Scientist: The target is a quercetin dioxygenase-like cupin family protein from Methylococcales: MLKIPTTGLITAALSTLFLAGPHTVFAEPKTGFNRTVLLEKKLELPSPSIDTKMIRVEFPPAFKTPWHTHEGPGPRYVVKGTLKVVEGGKTNTYSAGQVFWETGDLMSVENIGDNVAELIIFELAPTK

The starting antibody Fv, numbered sequentially along each chain, is: VH: EVQLVESGGGLVKPGGSLRLSCAASGFISDNVWEHWVRQTPEKRLEWVATIRVLDNKKYFPDSVKGRFTISRDNAKNSLYLQMNSLRAEDTAVYYCARIKFSLRNDGSTIDVVWGQGTTVTVSS VL: DIVMTQTPLSLSVTPGQPASISCKSSQRLLHDDPDGPLNWYLQKPGQSPQLLIYYASTRDSGVPDRFSGSGSGTDFTLKISRVEAEDVGVYYCMQIFKNPYTFGGGTKVEIK

A model of the two together, with the target as the first chain:
Amino acid sequence: MLKIPTTGLITAALSTLFLAGPHTVFAEPKTGFNRTVLLEKKLELPSPSIDTKMIRVEFPPAFKTPWHTHEGPGPRYVVKGTLKVVEGGKTNTYSAGQVFWETGDLMSVENIGDNVAELIIFELAPTK
Amino acid sequence: EVQLVESGGGLVKPGGSLRLSCAASGFISDNVWEHWVRQTPEKRLEWVATIRVLDNKKYFPDSVKGRFTISRDNAKNSLYLQMNSLRAEDTAVYYCARIKFSLRNDGSTIDVVWGQGTTVTVSS
Amino acid sequence: DIVMTQTPLSLSVTPGQPASISCKSSQRLLHDDPDGPLNWYLQKPGQSPQLLIYYASTRDSGVPDRFSGSGSGTDFTLKISRVEAEDVGVYYCMQIFKNPYTFGGGTKVEIK
Repeated sequence: MLKIPTTGLITAALSTLFLAGPHTVFAEPKTGFNRTVLLEKKLELPSPSIDTKMIRVEFPPAFKTPWHTHEGPGPRYVVKGTLKVVEGGKTNTYSAGQVFWETGDLMSVENIGDNVAELIIFELAPTK
Repeated sequence: EVQLVESGGGLVKPGGSLRLSCAASGFISDNVWEHWVRQTPEKRLEWVATIRVLDNKKYFPDSVKGRFTISRDNAKNSLYLQMNSLRAEDTAVYYCARIKFSLRNDGSTIDVVWGQGTTVTVSS
Repeated sequence: DIVMTQTPLSLSVTPGQPASISCKSSQRLLHDDPDGPLNWYLQKPGQSPQLLIYYASTRDSGVPDRFSGSGSGTDFTLKISRVEAEDVGVYYCMQIFKNPYTFGGGTKVEIK
């Protein structure tokens, strides 16, 4: 209960003082450090040894990939633009800052925006 | 050249169980997808089990869900289908199949290998 | 599950004449793409199925160019420009859009 955090404050505990001039607004802490989990996923790996790759893909406007799969699943991060992703019979749209998990099902990706889109792929595959 | 050989078919009573095996030869597994497909006496084809080896993701049609399971032994390069609570409509030739999808800048292709099939008959 | 409906169920063709097989899905496989996640297989008598066409229109290696596939959305077609004796068998379409994958009921092609 509390507090309010914060900020500031004072302290003081329980009682009641809310205002002390212009600086008495009790706001959340003003820090630039912020941690946000974008994706959390349990993955059963078939091998104790895996190769990891990070791949940058750039999509011209209106570009649509052929049908394909990837060698391994993993998170994908949209750096910019808007992508329509069809995978495993499901269609979803993702924009800049969003993350999605790609399972390795048959898929296609289309840039439905007016500008170049950029995707970062992180693949988790068994070592060959 | 990859070859797939199924085994384990036979005659079984309704309600019984049977385990099918699929052995691969000449095959270095970079494989993502392995499948069982059955063909009924009426010549209908049905995918009955799929496994993605990397993450053990499995798919089954409603007709066999809860009765069939699929597994793999990587050391033996072998694929298995465990069939329980068998019914007359499960009578079929069972094929194993491996599908490799390939994509990069020069296009996408599919490579499919089928075994020769093993016959399962479910009758009294 | 996605239902695939093939027509006709059987086809009797004079050698050298064209044949056409239709495959319709119970839901769209891809709304705006002329190519869909749909394969065609031929099973010749006594053999395992063999891939003919993948991704609706791409011929597999070694498949003669008299075979062609087309279609999108829910409607797909396999055409044989000139049927030959070796083309006899049962043709199946199969969607690979959504698991579980499903086959059409098959079209038996015979020579008159």

Colleague: All structures and binding changes here are computed, with none confirmed by measurement.

Scientist: The first candidate is H:F101D/L:Y55L, with H: and L: marking the binder's heavy and light chains and target residues unprefixed. H:F101 rests against T69 and L106, and L:Y55 against W67 and L106. Does this pair damage the interface?

Colleague: Yes, predicted binding suffers, and no reliable pose emerges. Removing two aromatic rings probably costs packing around L106, though neither substitution is isolated.

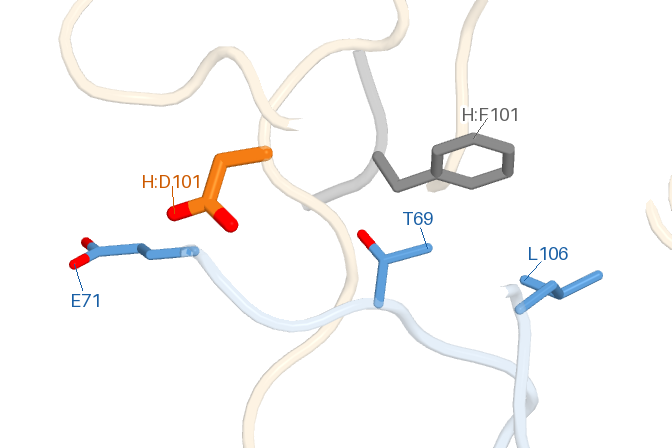
H:F101D beside T69, E71 and L106, with the old side chain gray, the new one orange and target residues blue. The close-ups each come from a single predicted structure, whose polar contacts are dashed; the text goes by what most predictions agree on, which may be fewer bonds.

Scientist: L:P37 lies against W67. Is binding weaker or stronger with L:P37L?

Colleague: Weaker, by prediction. The complex is too uncertain to show new contacts, but proline's compact, rigid ring may both fit the tryptophan and shape CDR-L1.

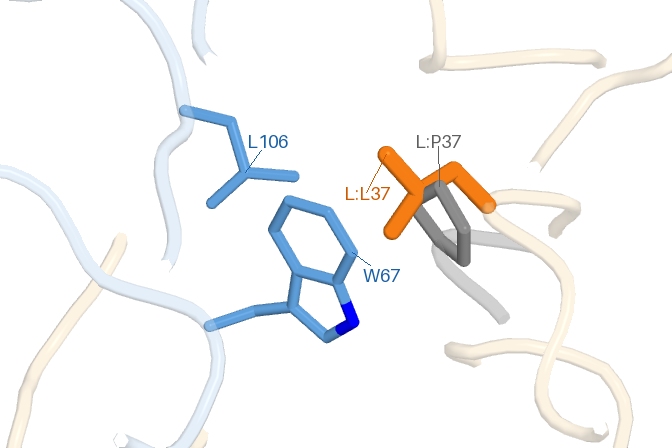
L:P37L with target residues W67 and L106.

Scientist: L:F97 touches W67, V86 and G89, and shares a backbone hydrogen bond with G89. How would you classify L:F97V?

Colleague: Predicted binding is decreased, with no dependable pose. Valine is probably too short to span that patch.

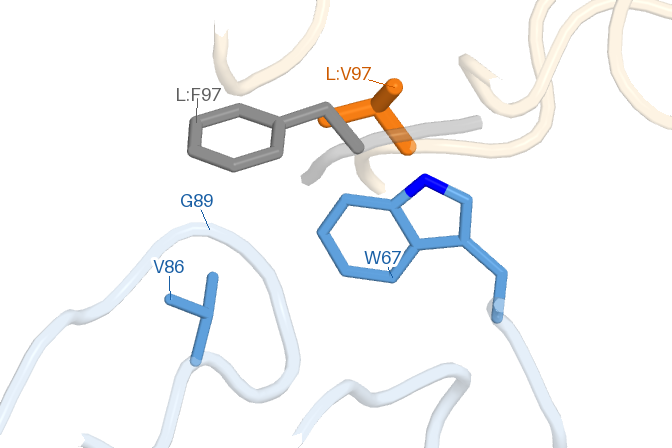
L:F97V near W67, V86 and G89.

Scientist: Next is H:D30R/L:H31D. H:D30 forms a salt bridge with K128 but sits near the negative E71, while L:H31 has no stable contact. Tell me if this compromises binding.

Colleague: It doesn't; it is predicted to strengthen it, and this becomes the working design. H:R30 pairs with E71, hydrogen-bonds to the P126 backbone and touches P126 and K128. L:D31 makes no lasting contact. Elsewhere, H:R52 gains a salt bridge with D105 and H:L54 leaves P46. Turning repulsion into attraction at E71 plausibly helps, though either substitution could contribute.

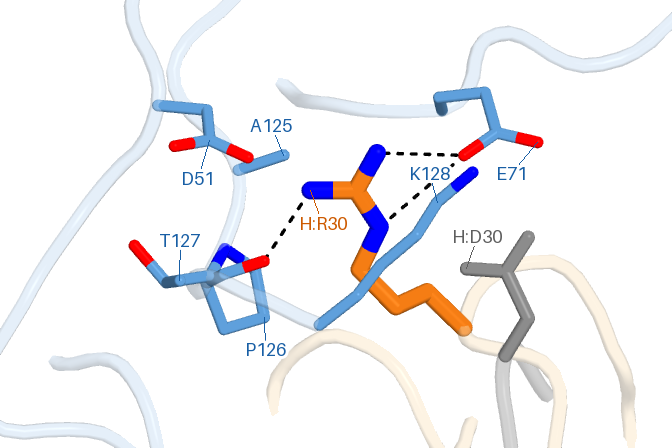
H:D30R with E71, P126 and K128.

Scientist: H:L54, in CDR-H2, covers E71, G72, P73 and P126. Would H:L54V damage the interface?

Colleague: No, binding is expected to hold. Valine touches E71, A125 and P126, H:W33 reaches G104, and H:R52 loses its D105 bridge. A smaller hydrophobic residue seems adequate, but the working design keeps leucine.

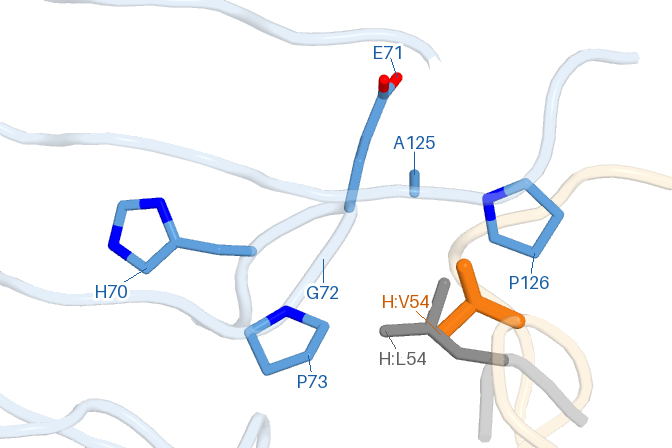
H:L54V among E71, G72, P73, A125 and P126.

Scientist: H:N31 hydrogen-bonds to T69 and touches E71, and H:Y59 hydrogen-bonds to D105. Weaker or stronger with H:N31L/H:Y59H?

Colleague: Weaker in the prediction, without a trustworthy pose. Leucine's side chain cannot hydrogen-bond and histidine is shorter than tyrosine, but whether either difference explains the loss is unclear.

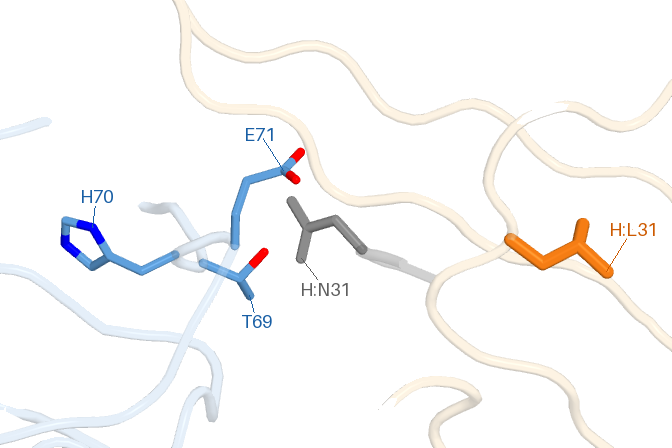
H:N31L laid onto the earlier design's pose, near T69, H70 and E71.

Scientist: L:D33 forms a salt bridge with K64, and L:I96 sits against L106. Classify the effect of L:D33E/L:I96N.

Colleague: Computed binding is decreased. Glutamate keeps the bridge and leans on K64, but asparagine only grazes L106. H:S108 and L:D35 lose hydrogen bonds to W67, H:N31 trades its T69 bond for the H70 and G104 backbones, and H:K100 pairs with E71. The losses at L106 and W67 may outweigh the gains.

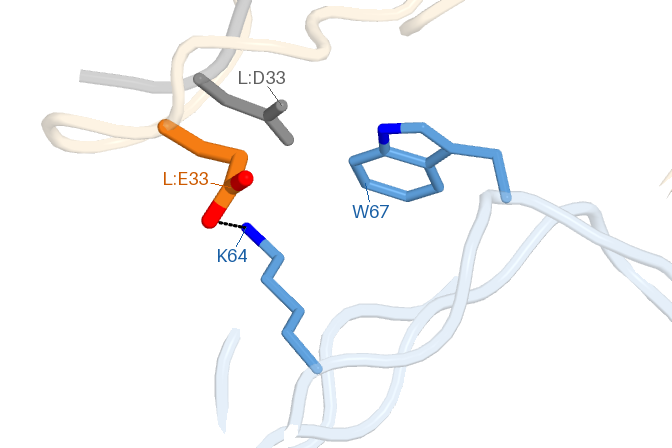
L:D33E beside K64 and W67.

Scientist: H:S108, in CDR-H3, hydrogen-bonds to the W67 backbone. Does H:S108D compromise binding?

Colleague: Yes, predicted binding is severely compromised, and the binder cannot be placed confidently. Serine may donate its hydrogen bond to a backbone carbonyl, which a charged aspartate would instead repel.

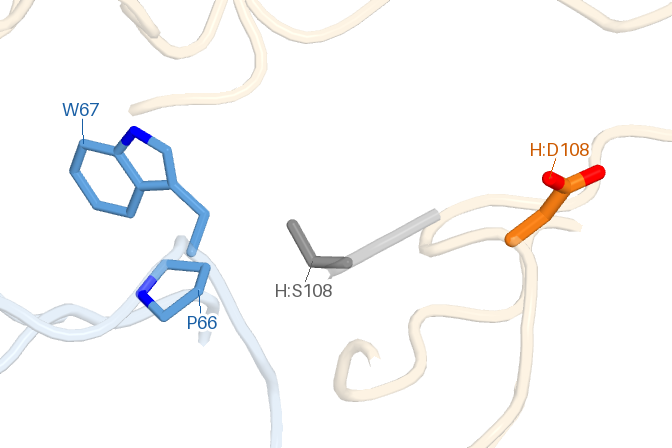
H:S108D laid onto the earlier design's pose, beside P66 and W67.

Scientist: L:L30 also contacts W67. Can you tell me whether L:L30G harms the interface?

Colleague: It is predicted to benefit binding, and joins the working design. Glycine hardly reaches W67, but neighbouring L:D31 now forms a salt bridge with K64, despite approaching the negative E110. H:R52 loses its D105 bridge. Glycine may free CDR-L1 to bring the aspartate toward the lysine.

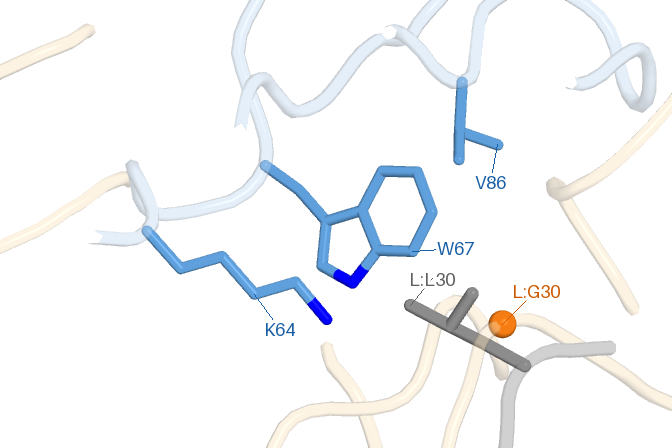
L:L30G with K64, W67 and V86.

Scientist: H:Y59 still hydrogen-bonds to D105, and H:G107 has no consistent contact. Weaker or stronger with H:Y59A/H:G107I?

Colleague: Stronger, as modelled, so both substitutions are carried forward. Neither new residue steadily touches the target, and H:R30 loses a salt bridge with D51. The contacts don't explain the gain, though the tyrosine's bond appears dispensable.

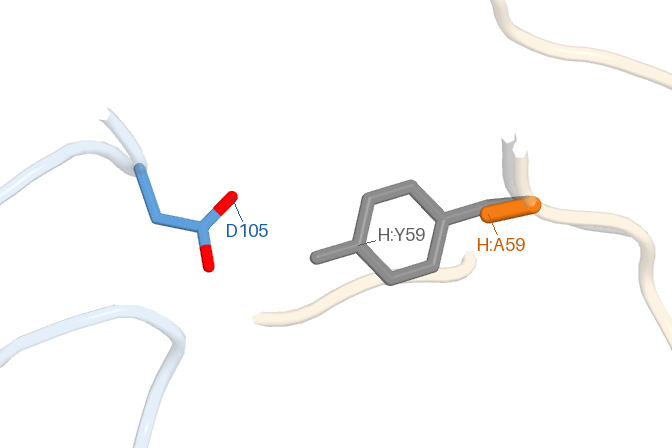
H:Y59A with target residue D105.

Scientist: How would you classify H:F101Y/L:F97H? The heavy-chain phenylalanine meets T69 and L106, the light-chain one W67, V86 and G89.

Colleague: Predicted binding is greatly decreased. Tyrosine retains both contacts, and L:D33 moves against K64. Histidine keeps G89 and its backbone bond but loses W67 and V86. Together with L:F97V, this suggests that patch needs a large hydrophobic ring, although the tyrosine could also carry a cost.

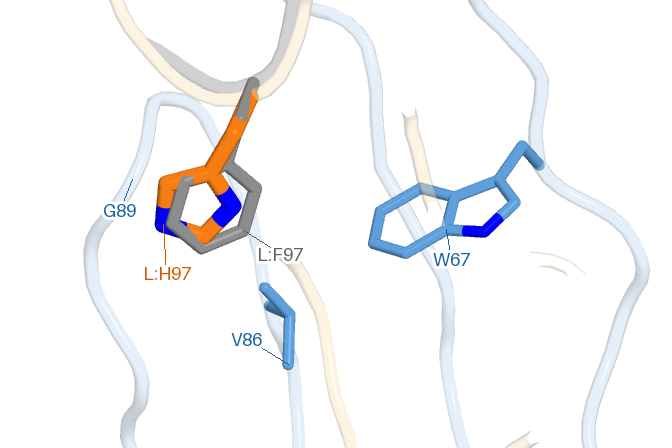
L:F97H near W67, V86 and G89.

Scientist: H:L103 touches H68, and L:D31 pairs with K64 near E110. Tell me if H:L103G/L:D31E compromises binding.

Colleague: Yes, it is expected to. Glycine gives up H68, and the longer glutamate pairs with K84 instead of K64. Either the lost packing or the redirected charge could be responsible.

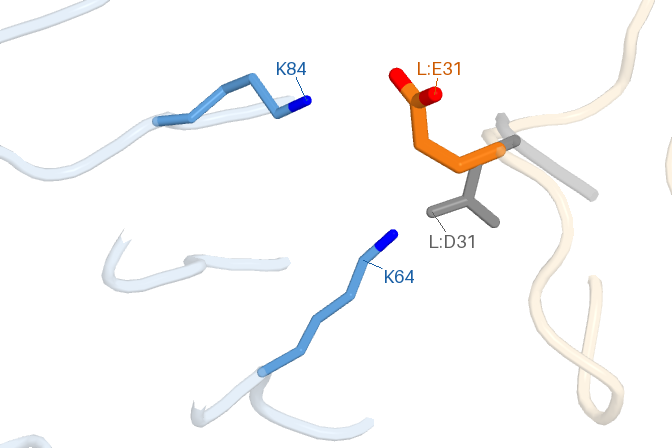
L:D31E with K64 and K84.

Scientist: H:N31 now rests against E71, and H:N56 just brushes P46. Does H:N31Y/H:N56L damage the interface?

Colleague: No, predicted binding holds, and the working design stays as it is. Tyrosine keeps the E71 contact, leucine finds no stable partner, and H:R30 comes near the positive K128. Both positions seem to have some latitude.

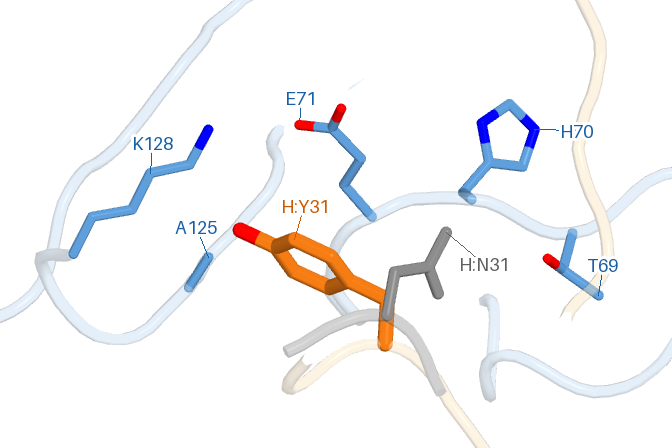
H:N31Y near T69, E71 and K128.

Scientist: H:R30 hydrogen-bonds to the P126 backbone, and L:D31 still pairs with K64. Weaker or stronger with H:R30L/L:D31Y?

Colleague: Much weaker, by prediction. Leucine lies against P126 and tyrosine against K64, W67 and V86, but the hydrogen bond and salt bridge are gone. Packing apparently cannot replace those polar interactions, though each substitution's share is unknown.

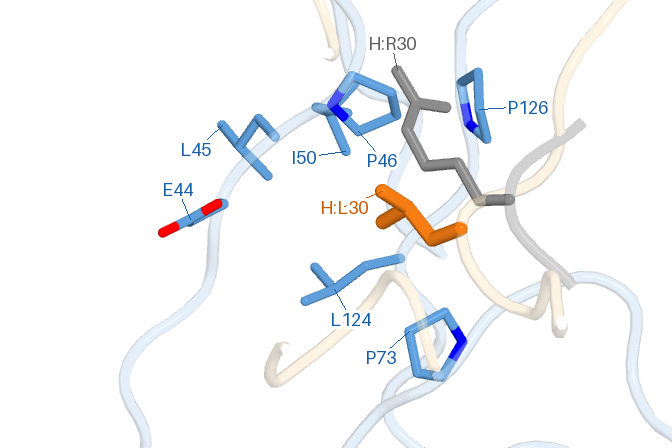
H:R30L near P46, P73 and P126, with the old binder laid onto the new pose.

Scientist: Which candidate is best overall?

Colleague: The one carrying H:D30R/H:Y59A/H:G107I/L:L30G/L:H31D. It is predicted to bind far better than the start, with moderate confidence in its interface. Its sequence is: VH: EVQLVESGGGLVKPGGSLRLSCAASGFISRNVWEHWVRQTPEKRLEWVATIRVLDNKKAFPDSVKGRFTISRDNAKNSLYLQMNSLRAEDTAVYYCARIKFSLRNDISTIDVVWGQGTTVTVSS VL: DIVMTQTPLSLSVTPGQPASISCKSSQRLGDDDPDGPLNWYLQKPGQSPQLLIYYASTRDSGVPDRFSGSGSGTDFTLKISRVEAEDVGVYYCMQIFKNPYTFGGGTKVEIK

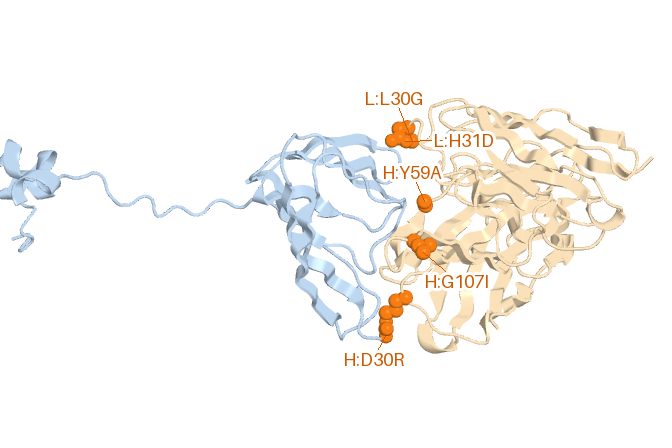
The final complex, with the target pale blue, the binder pale orange and side chains that differ from the start as orange spheres.

Scientist: What does this target want from a binder?

Colleague: The predictions favor hydrophobic cover around W67 and L106. The clearest cases are phenylalanine at L:97 and proline at L:37, along with a small, neutral hydrogen-bonding side chain at H:108 for the W67 backbone. Paired substitutions also support keeping the aromatic H:F101 and L:Y55, the aliphatic L:I96, and H:L103 against H68.

Around that patch, they favor aspartates at L:31 and L:33 facing K64, glycine at L:30, and arginine at H:30 reaching the P126 backbone. H:54 accepts leucine or valine, and alanine at H:59 is favored together with isoleucine at H:107. They argue against aspartate at H:108, smaller or more polar residues on the W67 and L106 patch, and trading the polar contacts of H:R30 and L:D31 for packing alone.